The target is the transcriptional regulator MraZ from Algimonas.

Target sequence: MFLSTSTNTIDAKGRTSVPSAFRDTVGDDAAIFVWPSMRGEFLEGGGKALMESIQCEIFDRVSDGSLSPEQAEAQQVMLLGEARRLGYDKTGRFVLPEAFRDHAALTDAATFVGLGNRFQIWNPAAHENRKAEMRERVKNTPLVMGIVRPS

Starting binder: SEREEKKARLEEVLRFFEQKLEEASPETKEKVRKLAEDPEFKKAVEEAFKGKKVNIRERFGLSEEDLKAVAALFFVAMLKIELAKL

In silico complex, binder last:
């Protein structure tokens, strides 16, 4: 599982590091799959198992009628068009494409956010603002003990 | 060119899923091979992708591994069609 939140620097050539905890989850493949989120200015990612699960879920949901064929095609085209397999070295170093850095407004650092079977990559300040917004929403409504929706 | 770059990327994705199919258990490979040749299965998939509720997982008794392999096979077929347009 991809767990924890950590922030790594990005050098002038766009190189950054996959957190060591995430590398343990990825294992011997030594690669992550990353794409620009359609939900905001952040990147979404995971290991190769996530790509398999997404294709399996799309197929199953079309079959059971919970996803229309037109929606399934759009999701497939978007993923095929945008997702990149990014290999990293034994210290976790990889180059984050310029288009991805532009999408997430990344300059000199990136925050990696573990979400279980997937993770996100954020501008550090944007992630802090997101956390502050979430805290404010909760302030006026009692929490139901720690329930996080799986993706 | 941009066309050649897109083609190369799609071919890489195709190889990835083809490798996933090769890594499936011998039991899953055999079941999926038989399903791919089964007229009732082909009809069910076709109907699902025309918008009909079919519930393929339940109807054909697919395990989680079976379903992953079937989905990968369908996706590989789709990728080959997209590649032929380039």
């Amino acid at each position: 599982m991809f767990l924890s939140t950590s922030t790594n620097t990005i050098d002038a050539k766009g190189r950054t590091s996959v957190p060591s905890a995430f590398r343990d989850t990825v294992g011997d493949d030594a690669a992550i799959f990353v794409w620009p989120s359609m939900r905001g200015e952040f990147l979404e990612g995971g290991g190769k198992a996530l790509m398999e699960s997404i294709q399996c879920e799309i197929f199953d949901r079309v079959s059971d009628g919970s996803l229309s064929p037109e929606q399934a095609e759009a999701q497939q085209v978007m993923l095929l068009g945008e997702a990149r397999r990014l290999g990293y070295d034994k210290t976790g170093r990889f180059v984050l494409p310029e288009a991805f850095r532009d999408h997430a407004a990344l300059t000199d650092a990136a925050t990696f956010v573990g979400l279980g079977n997937r993770f996100q990559i954020w501008n550090p300040a944007a992630h802090e603002n997101r956390k502050a917004e979430m805290r404010e929403r909760v302030k006026n409504t009692p929490l139901v003990m720690g329930i996080v929706r799986p993706s | 060119s941009e066309r050649e770059e897109k083609k190369a990327r799609l071919e890489e994705v195709l190889r990835f899923f083809e490798q996933k199919l090769e890594e499936a258990s011998p039991e899953t490979k055999e079941k999926v091979r038989k399903l791919a040749e089964d007229p009732e299965f082909k009809k069910a998939v076709e109907e699902a992708f025309k918008g009909k509720k079919v519930n393929i997982r339940e109807r054909f008794g697919l395990s989680e591994e079976d379903l992953k392999a079937v989905a990968a096979l369908f996706f590989v077929a789709m990728l080959k069609i997209e590649l032929a347009k380039l």

Every structure and binding outcome here was computed, and none was measured.

Trial 1 was R9Y/I56L/F75H. Binder R9 had hydrogen-bonded to the target's G81 backbone, I56 had touched target F59 and S63, and F75 had rested on target Q55, Q76 and L80. With the starting binder as the baseline, the mutations sharply lowered predicted affinity. No reliable pose emerged, perhaps because a hydrogen bond was removed and a polar histidine was placed beside target L80.

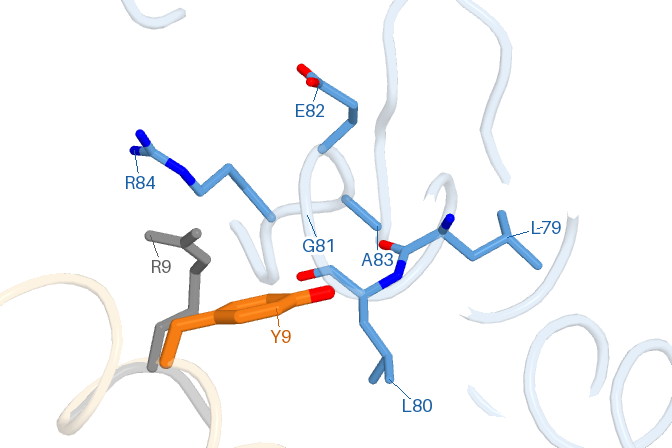
R9Y overlaid on the earlier pose near target G81 and R84, with the old side chain gray, the new one orange and target residues blue. These views use one predicted model apiece and draw its polar contacts as dashes; only those that persist from model to model count as bonds in the text.

Trial 2 was L10Q/N55K. Binder L10 had leaned on target L80, while N55 had touched target D64 and hydrogen-bonded through its backbone to target S63. The variant was a drop, predicted to bind worse. Its placement was uncertain, but since lysine retains the same backbone groups, losing the nonpolar leucine seemed the likelier cause.

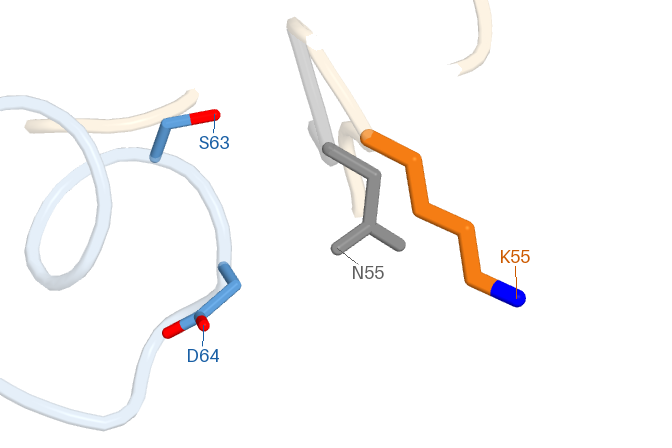
N55K overlaid on the earlier pose, beside target S63 and D64.

Trial 3 was K20L/A48M. Binder K20 had formed a salt bridge with target E52, and A48 had grazed target V62, S63 and P69. Introduced into this binder, the pair was a setback for modelled binding. The complex was too uncertain to show which mutation mattered, or why.

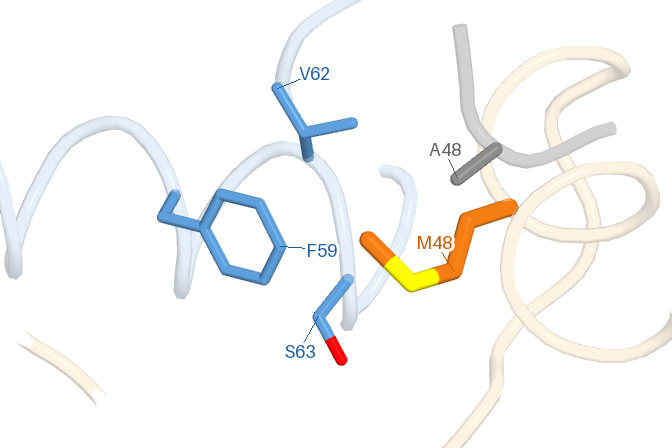
A48M beside target F59, V62 and S63.

Trial 4 was F17L/K20R/K52D. Binder F17 had lain against target M51 and Q55, K20 had paired with target E52, and K52 had brushed target V62 and S63. When these mutations were made, predicted binding went down. There was no dependable pose, though leucine may have filled the space beside target M51 less well than the ring.

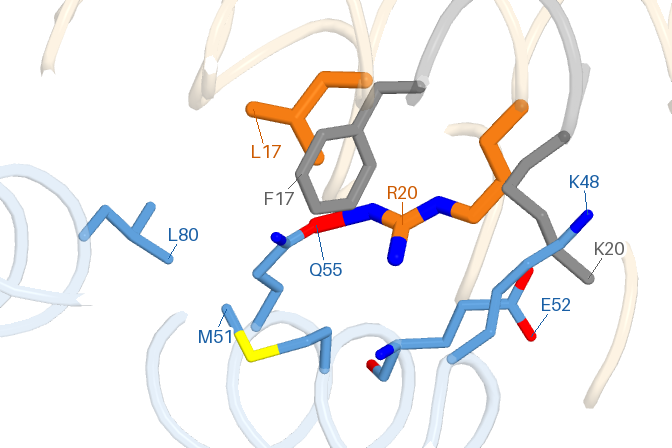
K20R and F17L near target M51, E52 and Q55.

Trial 5 was K20L/A48M/F75I, adding to the pair from trial 3 a change in the ring that met target Q55, Q76 and L80. Once the binder took these on, its engagement was predicted to be impaired. It could not be placed reliably, and because the pair had already lost without F75I, this said little about isoleucine.

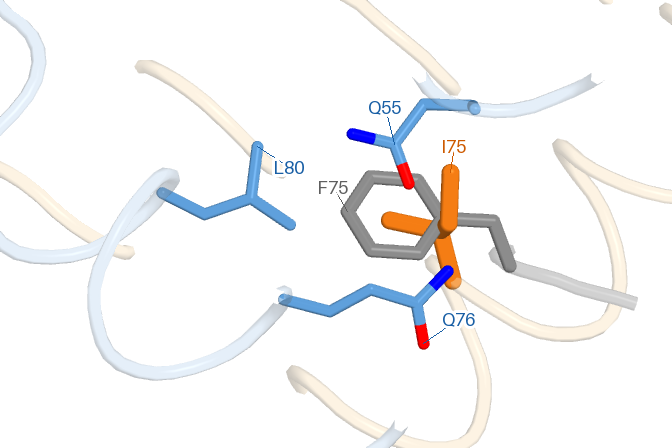
F75I beside target Q55, Q76 and L80.

Trial 6 was F75Q/M78S. Both binder residues had touched target Q76, with F75 also reaching target Q55 and L80. Given these mutations, expected binding was greatly diminished. No clear pose remained, plausibly because two smaller, polar side chains stripped hydrophobic surface from the binder's fifth helix.

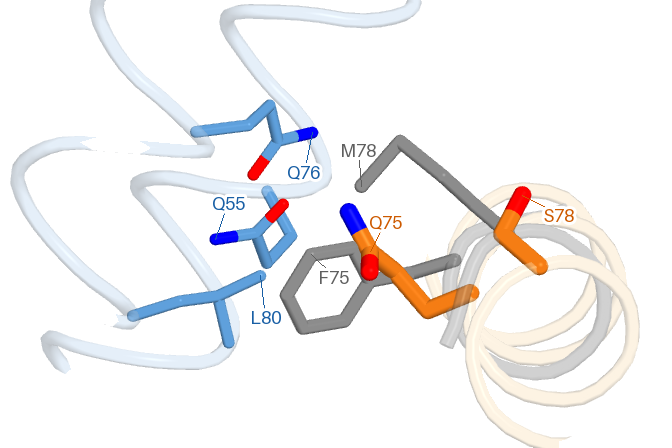
F75Q and M78S overlaid on the earlier pose, near target Q55, Q76 and L80.

Trial 7 was F16D/F17Q/F75M. Binder F16 had covered target F33 and K48, F17 target M51 and Q55, and F75 target Q55, Q76 and L80. Against the parent sequence, still the starting binder, the mutations lowered predicted affinity steeply. The pose was unresolved. Putting charged and polar groups against target F33 and M51 probably cost more in shed water than it returned.

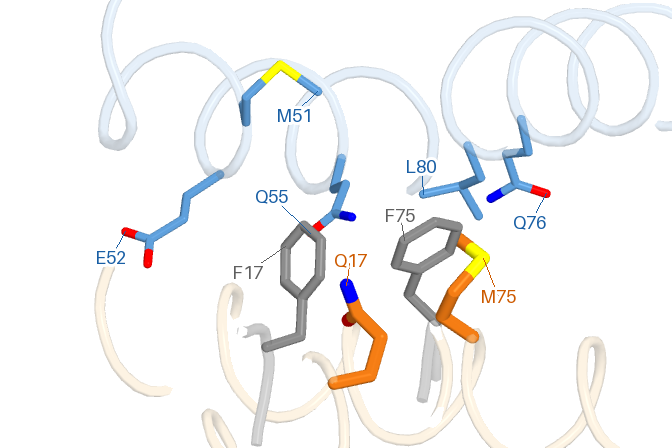
F75M and F17Q near target M51, Q55, Q76 and L80.

Trial 8 was E64Q/F74Q. Binder E64 had made no consistent contact, and F74 had rested against target F59. The variant was a keeper, predicted to bind better, and became the parent sequence. Q74 stayed against target F59 and added a hydrogen bond to target Q76, while Q64 grazed target C56. Glutamine may suit a spot bordered by both a ring and an amide, although removing the charge at binder position 64 could also have helped.

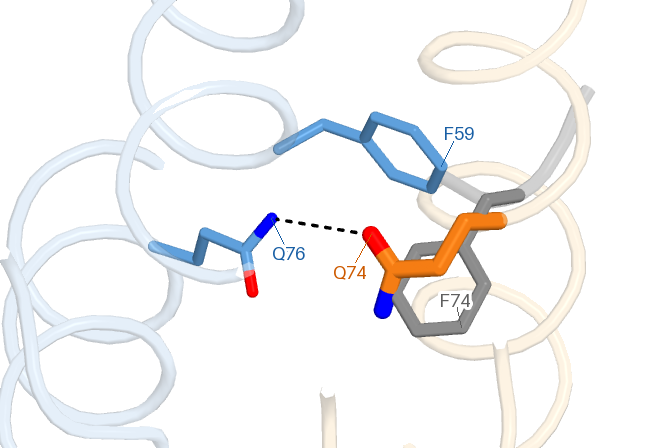
F74Q with target F59 and Q76.

Trial 9 was V13I/L79M, at two binder residues that had both touched target L80. Introduced into the new parent sequence, the pair was roughly neutral for predicted binding and was not kept. M79 held that contact, while I13 only brushed the target's L79 and A83. These conservative swaps apparently added little useful packing.

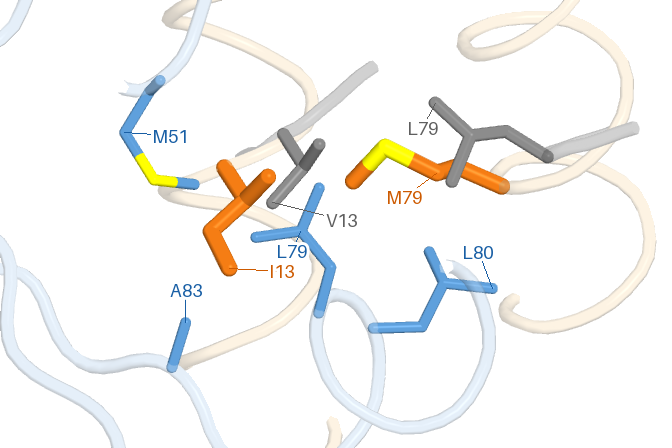
Binder V13I and L79M near target L79, L80 and A83.

Trial 10 was E12L/F49N/E82L. Binder F49 had sat against target F59 and V62, E12 had grazed target R85, and E82 had lacked a regular partner. With these mutations made, computed binding stayed about level, and the parent sequence stood. However, the binder adopted a different pose, with N49 just reaching target E52 and Q55, L82 skimming target S63, and L12 making no lasting contact. The tie therefore did not show that F49 was dispensable in the original arrangement.

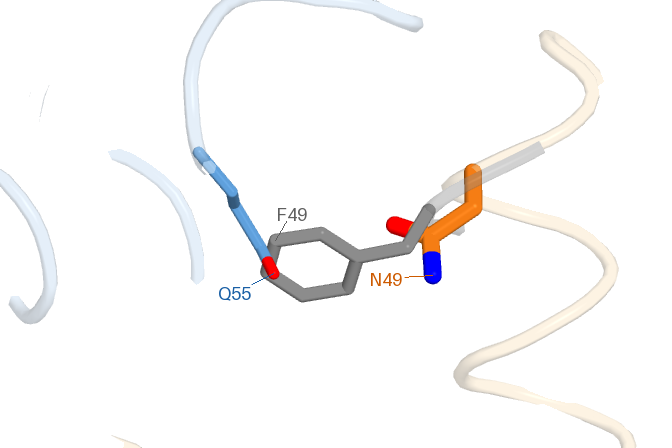
F49N near target Q55, with the old binder overlaid on the new pose.

Trial 11 was F16L/K20L. In the parent sequence, F16 had leaned on target K48 and K20 on target E52. When the binder took on both leucines, its predicted engagement was enhanced, and they were carried forward. L16 reached target F33, K48 and M51, and L20 stayed against target E52, although binder K68 lost its contact there. Leucine at 16 may have fitted the hydrophobic patch better than a rigid ring. K20L had also appeared in losing variants, so its own contribution remained unclear.

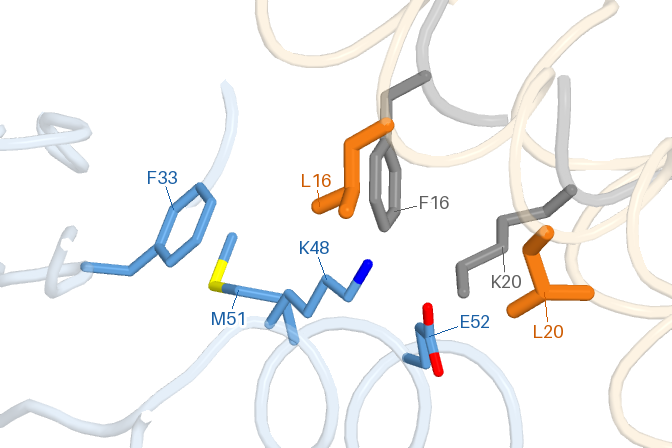
F16L and K20L with target F33, K48, M51 and E52.

Trial 12 was E5A/Q64E/Q74F. Binder E5 had made no persistent contact, Q64 had brushed target C56, and Q74 had lain against target F59. Given these mutations, expected binding was diminished. The replacements made much the same contacts, which left the loss unexplained. Still, two of them reversed trial 8, supporting the value of at least one of those glutamines.

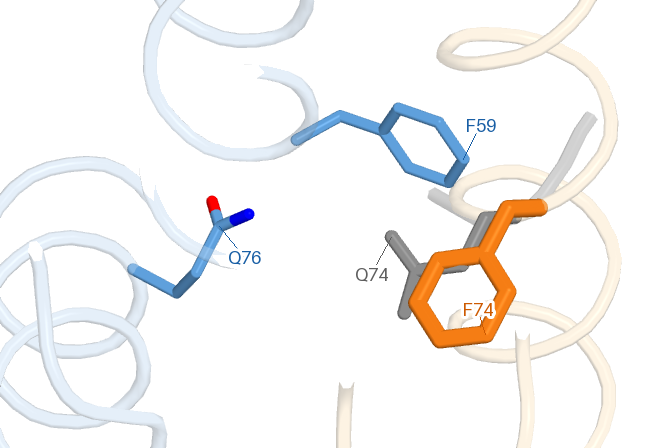
Q74F with target F59 and Q76.

Trial 13 was A48M/V54Q. Binder A48 had skimmed target V62, S63 and P69, and V54 had shared a backbone hydrogen bond with target S63. Relative to the parent sequence, the pair kept predicted affinity near baseline and was not adopted. Q54 preserved the bond, M48 settled against target F59, V62 and S63, and binder R9 gained a bond to target G81. Binder F49 lost contact with target F59, so methionine may simply have traded one contact for another.

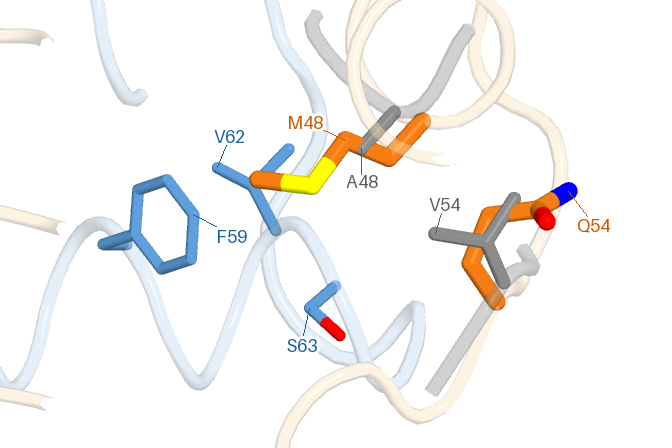
A48M and V54Q beside target F59, V62 and S63.

Trial 14 was L10Y/F49L/V70W. Binder L10 had touched target L80, F49 target F59 and V62, and V70 target F59. The variant was a clear drop, predicted to bind far worse. No trustworthy pose was found. The larger rings may have crowded the interface, while leucine at 49 offered less cover for target F59.

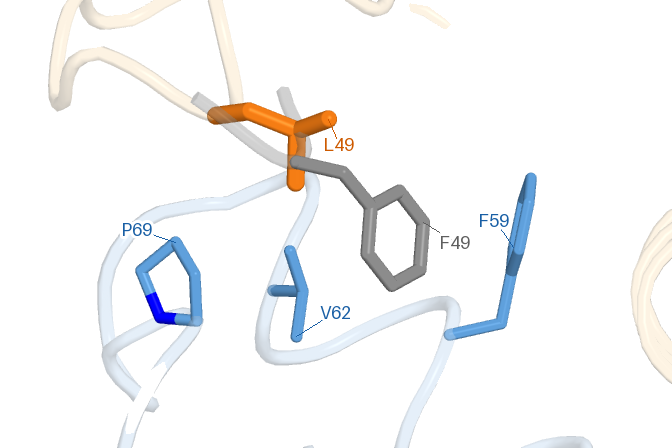
F49L overlaid on the earlier pose, near target F59, V62 and P69.

Trial 15 was E37A/L79I. Binder E37 had lacked a stable target contact, and L79 had rested on target L80. Introduced together, the mutations were about neutral for modelled binding and were left behind. A37 remained uninvolved and I79 still met target L80, suggesting that this position accepts similar hydrophobic side chains.

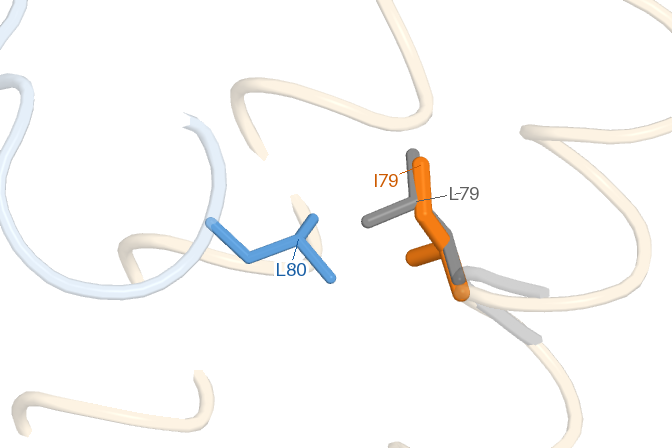
Binder L79I beside target L80.

Trial 16 was K53A/A72S/F75I. Binder K53 had leaned on target D64, A72 had made no regular contact, and F75 had covered target Q55, Q76 and L80. When these mutations were made, predicted binding went up, and all three entered the parent sequence. I75 retained target Q55 and L80, A53 skimmed target S63 through G65, and S72 grazed target E52.

Elsewhere, binder E23 gained a salt bridge to target K48 and binder K68 regained target E52, while binder L10, E12 and F17 lost contacts with target L80, R85 and E52, respectively. The smaller, still hydrophobic isoleucine may have let the helices resettle, but its effect was not isolated.

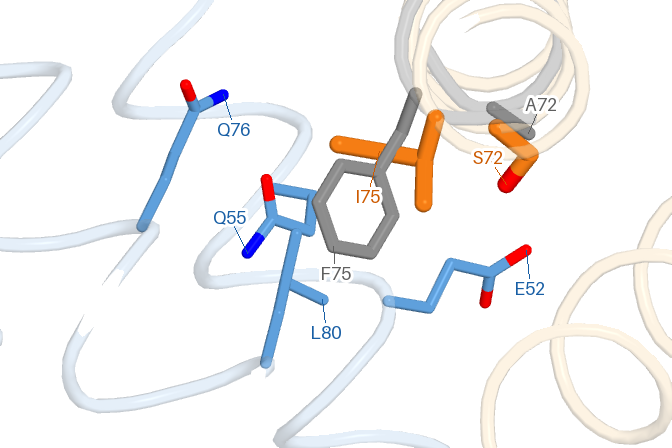
F75I and A72S near target E52, Q55, Q76 and L80.

Trial 17 was E23F/F49V. Binder E23 had paired with target K48, and F49 had pressed against target F59 and V62. Once the binder took these on, its predicted engagement was severely impaired. The pose changed, leaving V49 against target Q55 and F23 without a consistent partner. Losing both the salt bridge and the ring at 49 probably undermined the earlier arrangement.

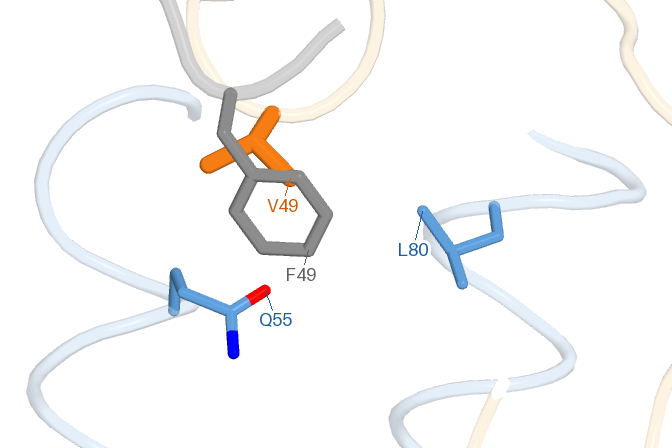
F49V near target Q55 and L80, with the old binder overlaid on the new pose.

Trial 18 was V13M/V54Q. Binder V13 had only just reached target L80, and V54 had bonded backbone to backbone with target S63. Given this pair, expected binding was improved, and both were kept. M13 nestled against target F33, L80 and A83, and Q54 maintained the backbone bond. Binder R9 and E12 gained hydrogen bonds to the backbones of target G81 and R85, while binder N55 lost contact with target D64. Methionine's longer reach seemed the likelier explanation, since V54Q had also appeared in a neutral pair, though neither was tested alone.

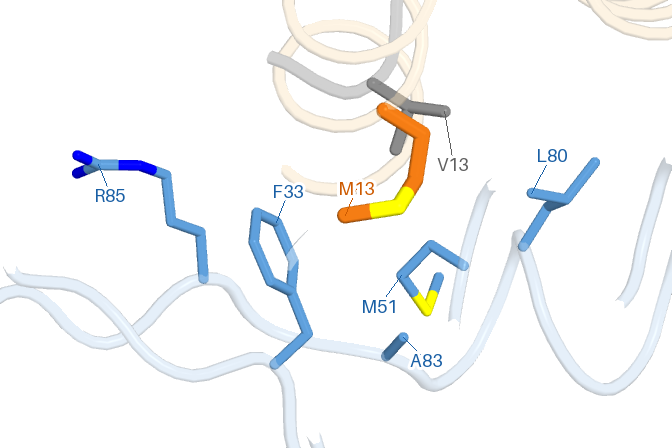
V13M with target F33, L80 and A83.

Trial 19 was R9A/R57M/L79R. Binder R9 had bonded to target G81 and lain against target R84, R57 had formed a salt bridge with target D60, and L79 had brushed target L80. With the parent sequence as the baseline, the mutations greatly lowered predicted affinity. A9 and M57 made only glancing contacts, and R79 found no steady partner. New contacts from binder A71 and Q74 to target Q55 apparently could not offset the two lost arginines.

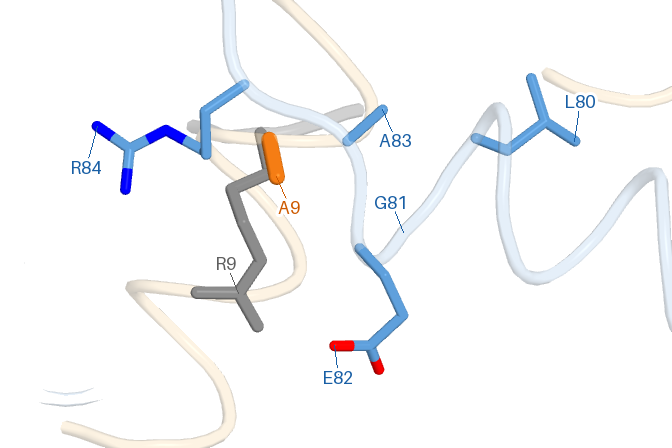
R9A near target G81 and R84.

The best design came from trial 18 and was predicted to bind far better than the start, in a confidently modelled complex. It carried V13M/F16L/K20L/K53A/V54Q/E64Q/A72S/F74Q/F75I.

Final binder: SEREEKKARLEEMLRLFEQLLEEASPETKEKVRKLAEDPEFKKAVEEAFKGKAQNIRERFGLSQEDLKAVASLQIVAMLKIELAKL

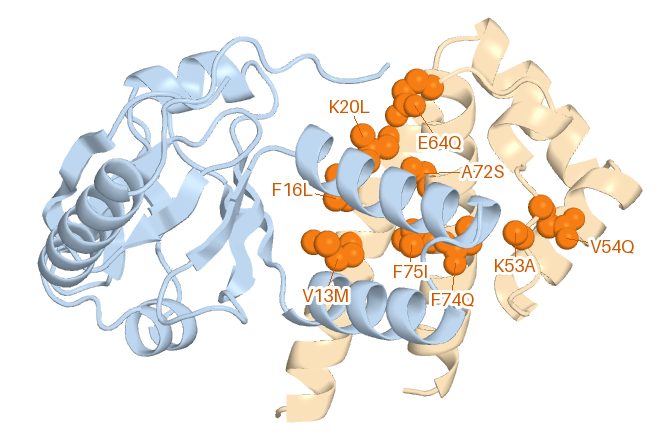
The final complex, with the target pale blue, the binder pale orange and side chains that differ from the start as orange spheres.

Overall, the predictions favored covering two hydrophobic patches on MraZ. Around target F33, M51 and L80, they favored aliphatic side chains at binder positions 13, 16 and 75 (methionine, leucine and isoleucine) alongside aromatic F17. Around target F59, they favored a nonpolar cradle of binder V45, F49, I56, L67, V70 and A71, with Q74 offering an amide to target Q76. At the edges, the preferred design paired binder R57 with target D60 and E23 with target K48, bonded R9 and E12 to the target backbone, and held target S63 through the backbone of binder residues 54 to 56.

Mutations always came in groups, so the warnings are tentative. The predictions disfavored variants with polar residues at binder positions 10, 16, 17, 75 or 78, bulky rings at 10 and 70, or both arginines at 9 and 57 removed. They also argued for keeping F49, since every variant that replaced it either changed pose or could not be placed reliably.